# Mutating an antibody Fv against a DUF2007 domain-containing protein

The surface covered by the binder was mostly helical, with acidic side chains set among histidines and a few hydrophobic residues. It belonged to a DUF2007 domain-containing protein from Pseudomonadota, and the binder was an antibody Fv. Every structure and effect on binding described here was predicted by computer rather than measured.

Target sequence: MSDEGRDAKLQAAKLLRDAGFKYLAANLEHGSLSALSKDEPFFLLCGRDRLAPTAIKAWIEAARISNVPDHKLESAHETIEAIEGWPGDRHYPD

Starting Fv: VH: QVQLVESGGGVVQPGRSLRLSCAASGFNFEYKGMHWVRQAPGKGLEWVAVIYGITGNIYSVDSVKGRFTISRDNSKNTLFLQMNSLRAEDTAVYYCAKDHPNPIYKKIKFVWGQGTTVTVSS VL: QSVLTQPPSVSAAPGQKVTISCSGSSSNIGDNGVSWYQQLPGTAPKLLIYDNSDRPSGIPDRFSGSKSGTSTTLGITGLQTGDEADYYCGTWDDSKNRAVFGGGTKLTVL

A model of the two together, with the target as the first chain:
């Protein structure tokens, strides 16, 4: 991961944090987006997605079997709790 | 509101045992890593051990390995520390602590109980 | 010896500003979020700052935190006599696989 890519993500995070997008800014700083390679494909599971808690639970089980670090497993479960407590409208993906 | 209430401290002679308890409420206990941290009189904080919720994995500081056992009972929302072969240097206030990771990578964000005092003296 | 290094003491007059430093390494402060704890005399530690700079609900904004590389700083402005306490930095250490703390800094408000 190049220093230029890291710097660009940190600059974007600063702008997003100043605009009140705290979770997105944090992900660019420390989360999965911080490590994302140029052109690396990804799939987003957002709070509005009714399938997101189910998908994350399945990921946790696969990750546990694969000996993913404990902090990562517990962080994923915190995301389930945050999604379940989020007051926004949910729907199936279109 | 997270509540952590420790108990089981006391005064004991070297070589004896104590079992500390921490009653927890206000969060999904079974999914959270739970820690013991101690503080000797007039000294700083020393991390002792963790037991993780999802895996049950346990880690502890070398000075207590083989003597202390951390455990949990998820049905009672209770964390335990079994302390065997106690030594004078184990004298401390023992705090139960909950780590509350945000969804982002490996963070230590402790919420603390009030502590229970263990004194090991002859 | 604590894994993280803090000055043993700092002091300032009421109303002034003080900073408390905390130094570590790439395996702890460098790679992990840092928290700060206030311990008033005779009490349990209380969370002041987490994730380097975030404040829990109820912590006034005169408490601030920042991180640069492997060092972190707690800032306190508008000092009050009630701020006299021991202050600890803490984080996770990837190489030791455990939580690590600084040795604590005693703040005196004169």

H: and L: mark the binder's heavy and light chains, and residues without a prefix belong to the target. Numbering is sequential along each chain, not by an antibody scheme. Each step mutated the template, meaning the best design so far.

## Step 1: H:proline 101 to valine

H:Pro101, in CDR-H3, rested against Glu78. Valine left predicted binding about the same, and the template stayed. The new side chain lay against His71 and Ser75, while H:Asp99 came near Glu74, where repulsion may have offset any benefit.

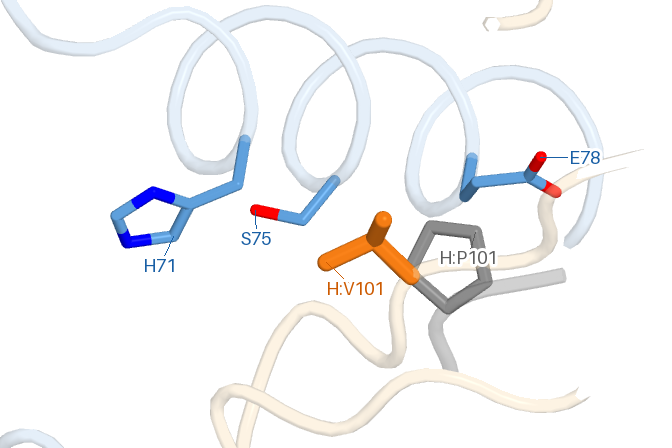
H:proline 101 to valine, with the old side chain gray, the new one orange, and target residues His71, Ser75 and Glu78 blue. Each close-up shows one of several predicted models, with close polar atoms joined by dashes; the text goes by what most predictions agree on, which may be fewer bonds.

## Step 2: L:aspartate 54 to glycine, L:tryptophan 92 to methionine

L:Asp54 in CDR-L2 formed a salt bridge with Lys22, and L:Trp92 in CDR-L3 grazed His71. The pair brought a predicted gain and entered the template.

The binder shifted: L:Gly54 only brushed His30, L:Met92 settled against His71, and H:Tyr105 reached Tyr23. Flexible methionine may have fitted better than a rigid ring, but neither mutation was tested alone.

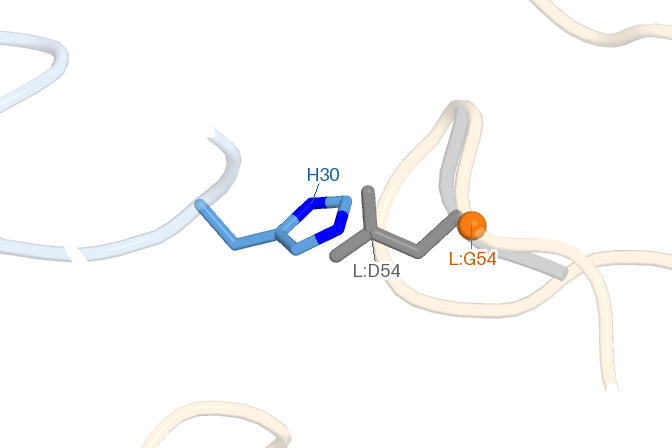
L:aspartate 54 to glycine near His30, with the old binder overlaid on the new pose.

## Step 3: H:asparagine 28 to aspartate, H:tyrosine 52 to isoleucine, H:isoleucine 104 to methionine

H:Asn28 in CDR-H1 hydrogen-bonded to Glu81, H:Tyr52 in CDR-H2 lay against Asp70 and Glu74, and H:Ile104 in CDR-H3 touched Asn27 and Gly31. A large predicted loss followed. The variant could not be placed reliably, so contacts offered no explanation, although an acid facing Glu81 was one suspect.

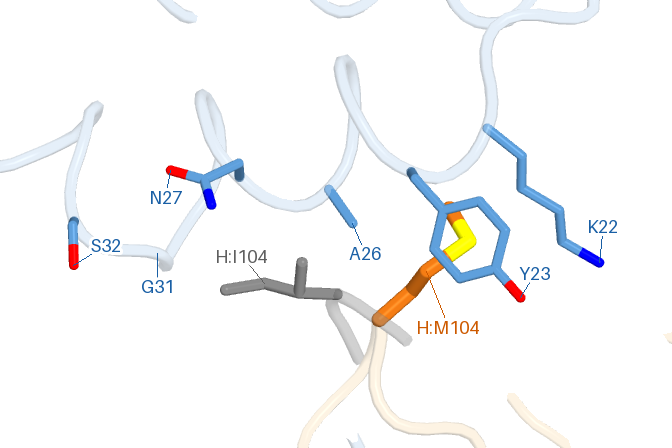
H:isoleucine 104 to methionine near Tyr23, Ala26, Asn27 and Gly31.

## Step 4: H:isoleucine 54 to valine, H:asparagine 102 to serine, L:aspartate 94 to alanine

H:Ile54 in CDR-H2 covered Leu73, Glu74 and His77, while H:Asn102 in CDR-H3 skimmed Ser75, Glu78 and Thr79. L:Asp94 in CDR-L3 touched Pro69, hydrogen-bonded to His71 and formed a salt bridge with Lys72. The predicted loss was large. The variant's position was uncertain and the cause unresolved, though alanine could supply neither of the aspartate's polar bonds.

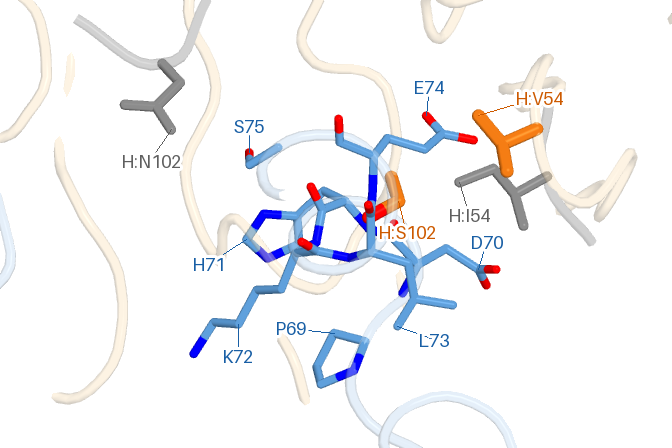
H:isoleucine 54 to valine and H:asparagine 102 to serine, overlaid on the earlier pose beside Pro69 through Ser75.

## Step 5: H:tyrosine 59 to asparagine, L:asparagine 28 to leucine

H:Tyr59 in CDR-H2 just reached Asp70, and L:Asn28 in CDR-L1 had no lasting target contact. This variant became the template with a predicted gain. Neither new residue engaged the target, but H:Pro103 gained a backbone hydrogen bond to Thr79 and contact with Ala82, suggesting an indirect effect.

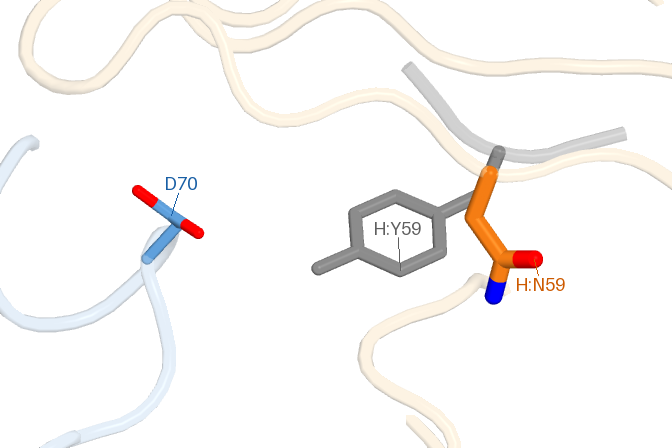
H:tyrosine 59 to asparagine near Asp70.

## Step 6: L:aspartate 94 to threonine

L:Asp94 still held Pro69, His71 and Lys72. This mutation alone caused a large predicted loss. Threonine merely leaned on His71, without the hydrogen bond or salt bridge, so a negative charge beside Lys72 probably mattered.

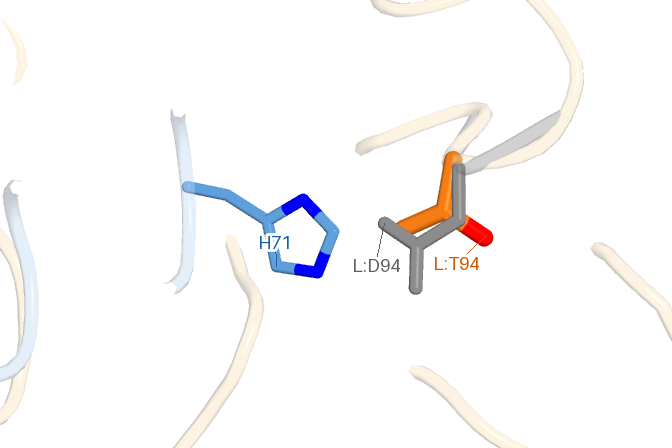
L:aspartate 94 to threonine near His71, with the old binder overlaid on the new pose.

## Step 7: H:proline 101 to valine, H:lysine 109 to glutamate

H:Pro101 touched Glu78, whereas H:Lys109, also in CDR-H3, had no regular partner on the target. Predicted binding hardly moved, and the pair was set aside. Neither replacement kept hold of the target. H:His100 gained a hydrogen bond to the His71 backbone, perhaps offset by H:Asp99 again approaching Glu74.

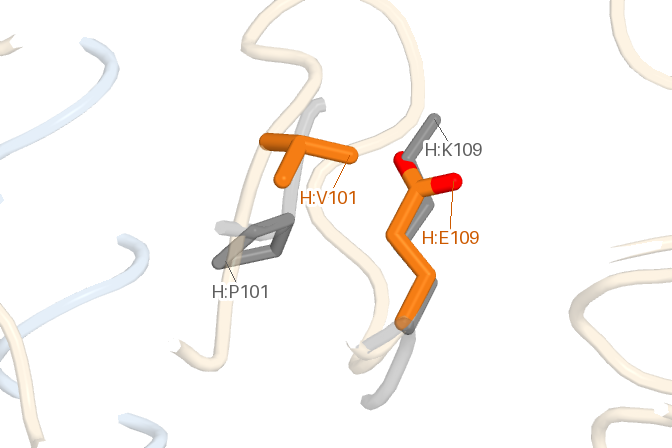
H:proline 101 to valine and H:lysine 109 to glutamate, with no target residue close enough to draw.

## Step 8: H:asparagine 57 to arginine, H:proline 101 to glutamine, H:isoleucine 104 to valine

H:Asn57 in CDR-H2 hydrogen-bonded to Asp70, H:Pro101 met Glu78, and H:Ile104 covered Tyr23, Ala26 and Asn27. The prediction was essentially unchanged, so the template stood.

H:Arg57 formed a salt bridge with Asp70, H:Gln101 touched Ser75 and bonded to Glu78 through its backbone, and H:Val104 kept the same partners. Once more H:Asp99 neared Glu74, possibly cancelling the new attractions.

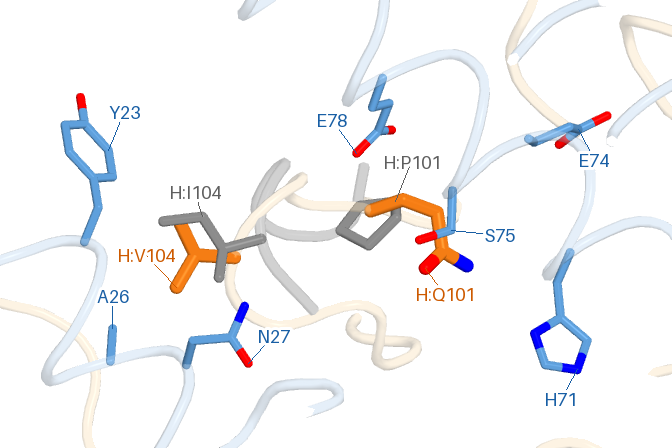
H:isoleucine 104 to valine and H:proline 101 to glutamine near Tyr23, Ala26, Asn27, Ser75 and Glu78.

## Step 9: H:aspartate 99 to phenylalanine, H:proline 101 to valine, H:lysine 109 to glutamate

Of these CDR-H3 residues, only H:Pro101 consistently touched the target, at Glu78. The result was a predicted gain, and all three mutations were carried forward.

H:Val101 nestled against His71, Glu74 and Ser75, with a backbone hydrogen bond to Ser75, while H:Asn102 added contacts with Ser75 and Glu78. H:Phe99 and H:Glu109 made no lasting contact. Only H:Phe99 distinguished this variant from step 7, so it made the difference in this background, probably by removing a charge that repelled Glu74.

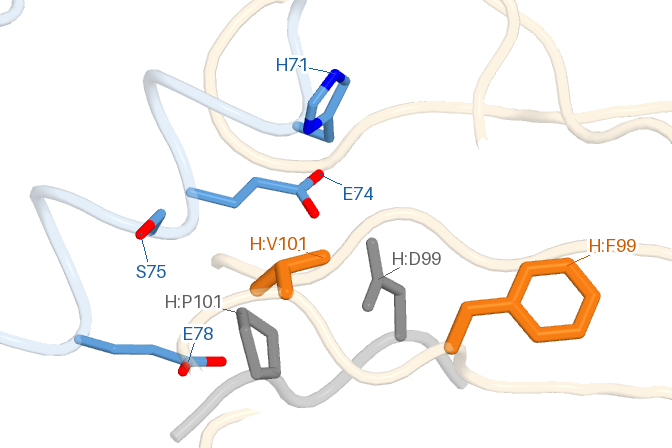
H:proline 101 to valine and H:aspartate 99 to phenylalanine near His71, Glu74, Ser75 and Glu78.

## Step 10: H:threonine 55 to arginine, H:asparagine 57 to tyrosine, H:asparagine 102 to arginine

H:Thr55 touched Arg64 and, like H:Asn57, hydrogen-bonded to Asp70. H:Asn102 bonded to Ser75 and Thr79. Replacing them produced a large predicted loss.

H:Arg55 gained a salt bridge with Asp70 and bonds to the backbone around Arg64, but H:Tyr57 scarcely reached Asp70 and H:Arg102 turned to the His30 backbone. Bulkier residues seemingly disrupted a network suited to short polar ones.

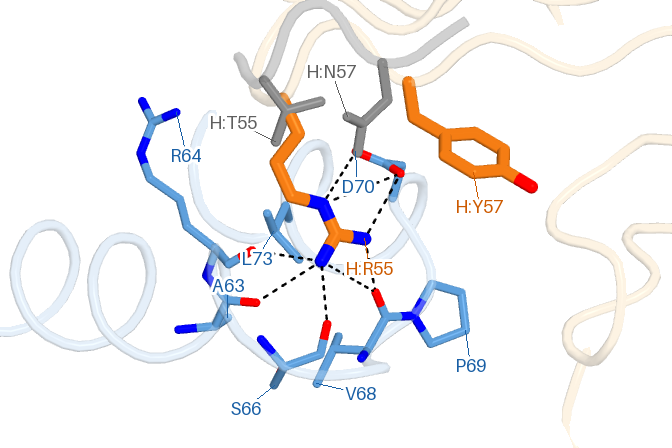
H:threonine 55 to arginine and H:asparagine 57 to tyrosine near Arg64, Asp70 and Leu73.

## Step 11: H:asparagine 28 to aspartate, H:glycine 33 to alanine, L:aspartate 94 to serine

In CDR-H1, H:Asn28 hydrogen-bonded to Glu81 and the H:Gly33 backbone to Glu74. L:Asp94 engaged Pro69, His71 and Lys72. The variant suffered a large predicted loss. H:Ala33 kept the backbone bond, but H:Asp28 faced the like charge of Glu81 and L:Ser94 only rested on His71. Both charge changes plausibly contributed.

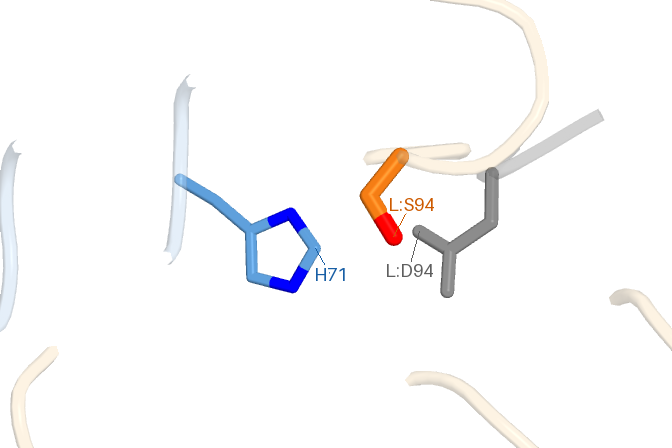
L:aspartate 94 to serine near His71, with the old binder overlaid on the new pose.

## Step 12: H:glycine 33 to serine, L:glycine 54 to alanine, L:aspartate 94 to serine

H:Gly33 bonded to Glu74, L:Gly54 brushed His30, and L:Asp94 held Pro69, His71 and Lys72. Together the mutations gave a predicted loss. H:Ser33 added a side-chain hydrogen bond to Glu74, L:Ala54 lost touch with His30, and L:Ser94 simply lay against His71. The missing Lys72 salt bridge was again a likely cost.

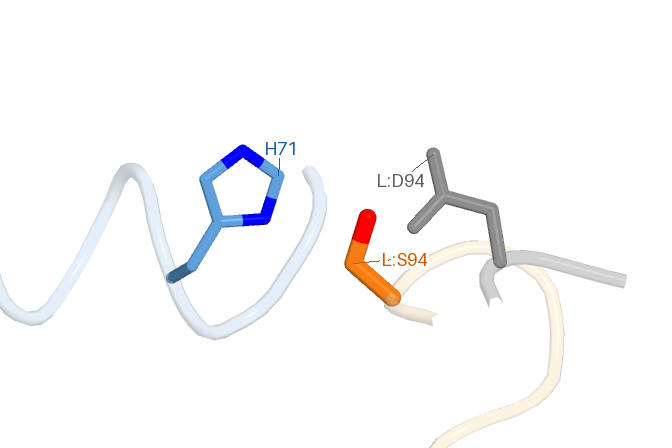
L:aspartate 94 to serine beside His71, shown in the new pose.

## Step 13: H:tyrosine 105 to glycine

H:Tyr105 in CDR-H3 spanned Tyr23, Thr79 and Ala82. Removing its ring led to a predicted loss. Glycine made only glancing contact with Tyr23, suggesting that bulk was needed to bridge these helical stretches.

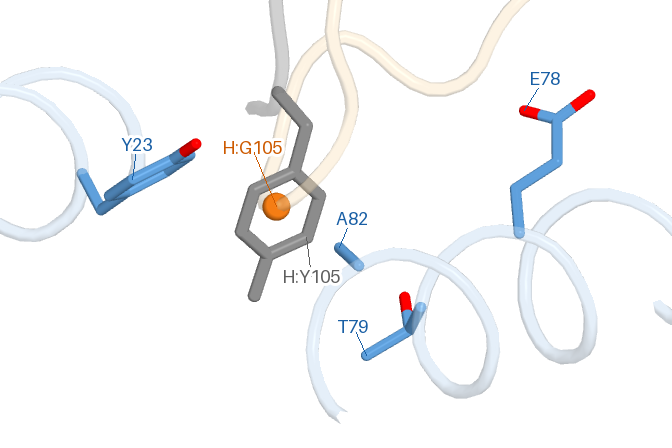
H:tyrosine 105 to glycine near Tyr23, Glu78, Thr79 and Ala82.

## Step 14: H:isoleucine 104 to valine

H:Ile104 lay across Tyr23, Ala26, Asn27 and Gly31. Shortening it was neutral in the prediction, and the template kept isoleucine. Valine retained every partner except Gly31, so the extra methyl group appeared dispensable.

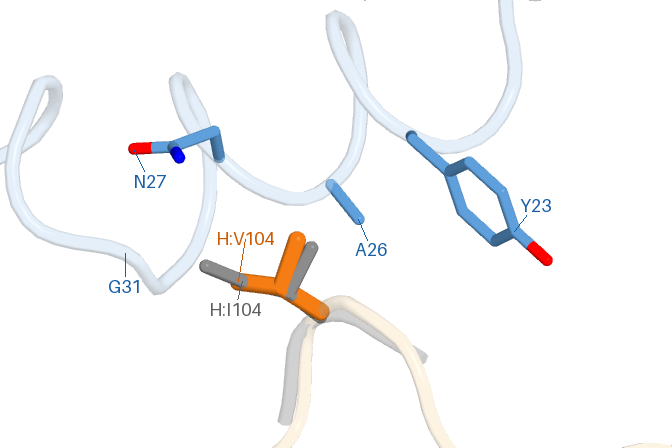
H:isoleucine 104 to valine near Tyr23, Ala26, Asn27 and Gly31.

## Step 15: H:phenylalanine 110 to aspartate

H:Phe110, near the end of CDR-H3, had no persistent target contact. Aspartate yielded a predicted gain and joined the template. It also stayed clear of the target, and although H:Lys32 newly touched Glu74, the contacts did not clearly explain the gain.

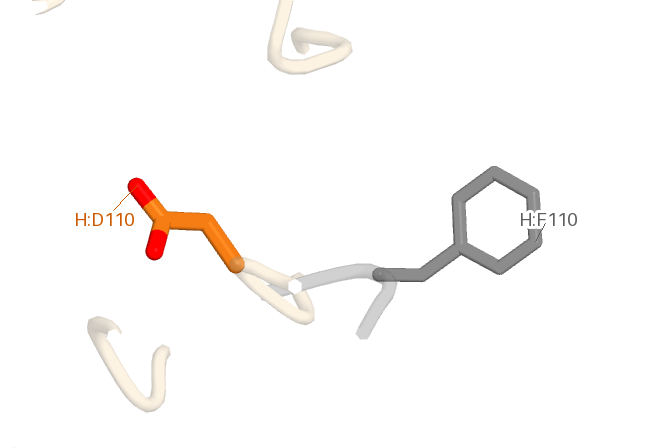
H:phenylalanine 110 to aspartate, with no target residue close enough to draw.

## Step 16: H:asparagine 102 to tyrosine, H:tyrosine 105 to lysine, L:asparagine 32 to threonine

H:Asn102 hydrogen-bonded to Ser75 and Thr79, H:Tyr105 covered Tyr23, Thr79 and Ala82, and L:Asn32 in CDR-L1 bonded to His71. The outcome was a large predicted loss. H:Tyr102 skimmed Ser75 and Glu78, H:Lys105 grazed Tyr23 and Glu78, and L:Thr32 let go of His71. Lost hydrogen bonds and lost packing probably shared the blame.

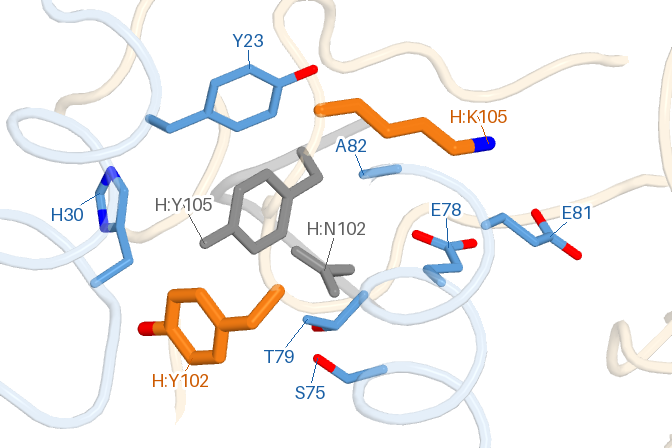
H:asparagine 102 to tyrosine and H:tyrosine 105 to lysine near Tyr23, Ser75, Glu78, Thr79 and Ala82.

## The final design

The best design came from step 15, retained the mutations of steps 2, 5 and 9, and showed a large predicted gain over the start, with a confidently modelled interface.

Final Fv: VH: QVQLVESGGGVVQPGRSLRLSCAASGFNFEYKGMHWVRQAPGKGLEWVAVIYGITGNINSVDSVKGRFTISRDNSKNTLFLQMNSLRAEDTAVYYCAKFHVNPIYKKIEDVWGQGTTVTVSS VL: QSVLTQPPSVSAAPGQKVTISCSGSSSLIGDNGVSWYQQLPGTAPKLLIYDNSGRPSGIPDRFSGSKSGTSTTLGITGLQTGDEADYYCGTMDDSKNRAVFGGGTKLTVL

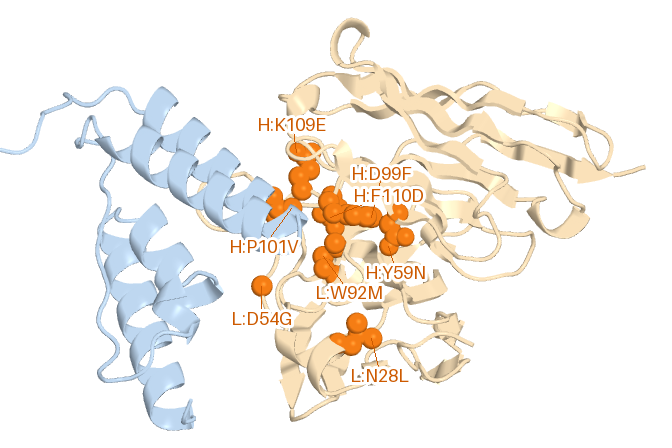
The final complex, with the target pale blue, the binder pale orange and the mutated side chains as orange spheres.

## What the predictions favored

The predictions favored an acid at L:94 facing His71 and Lys72, and a large side chain such as tyrosine at H:105 across Tyr23, Thr79 and Ala82. Either isoleucine or valine suited H:104. Single mutations supported each of these points.

Combined mutations pointed, less firmly, to short, neutral hydrogen-bonding residues: H:Asn28 at Glu81, H:Thr55 and H:Asn57 at Asp70, and H:Asn102 at Ser75 and Thr79. L:Met92 and H:Val101 supplied packing around His71, though the valine accompanied a gain only when H:Asp99 was also replaced.

The predictions disfavored acids next to Glu74 or Glu81, bulky replacements within the hydrogen-bond network, and any of the tested substitutes for L:Asp94.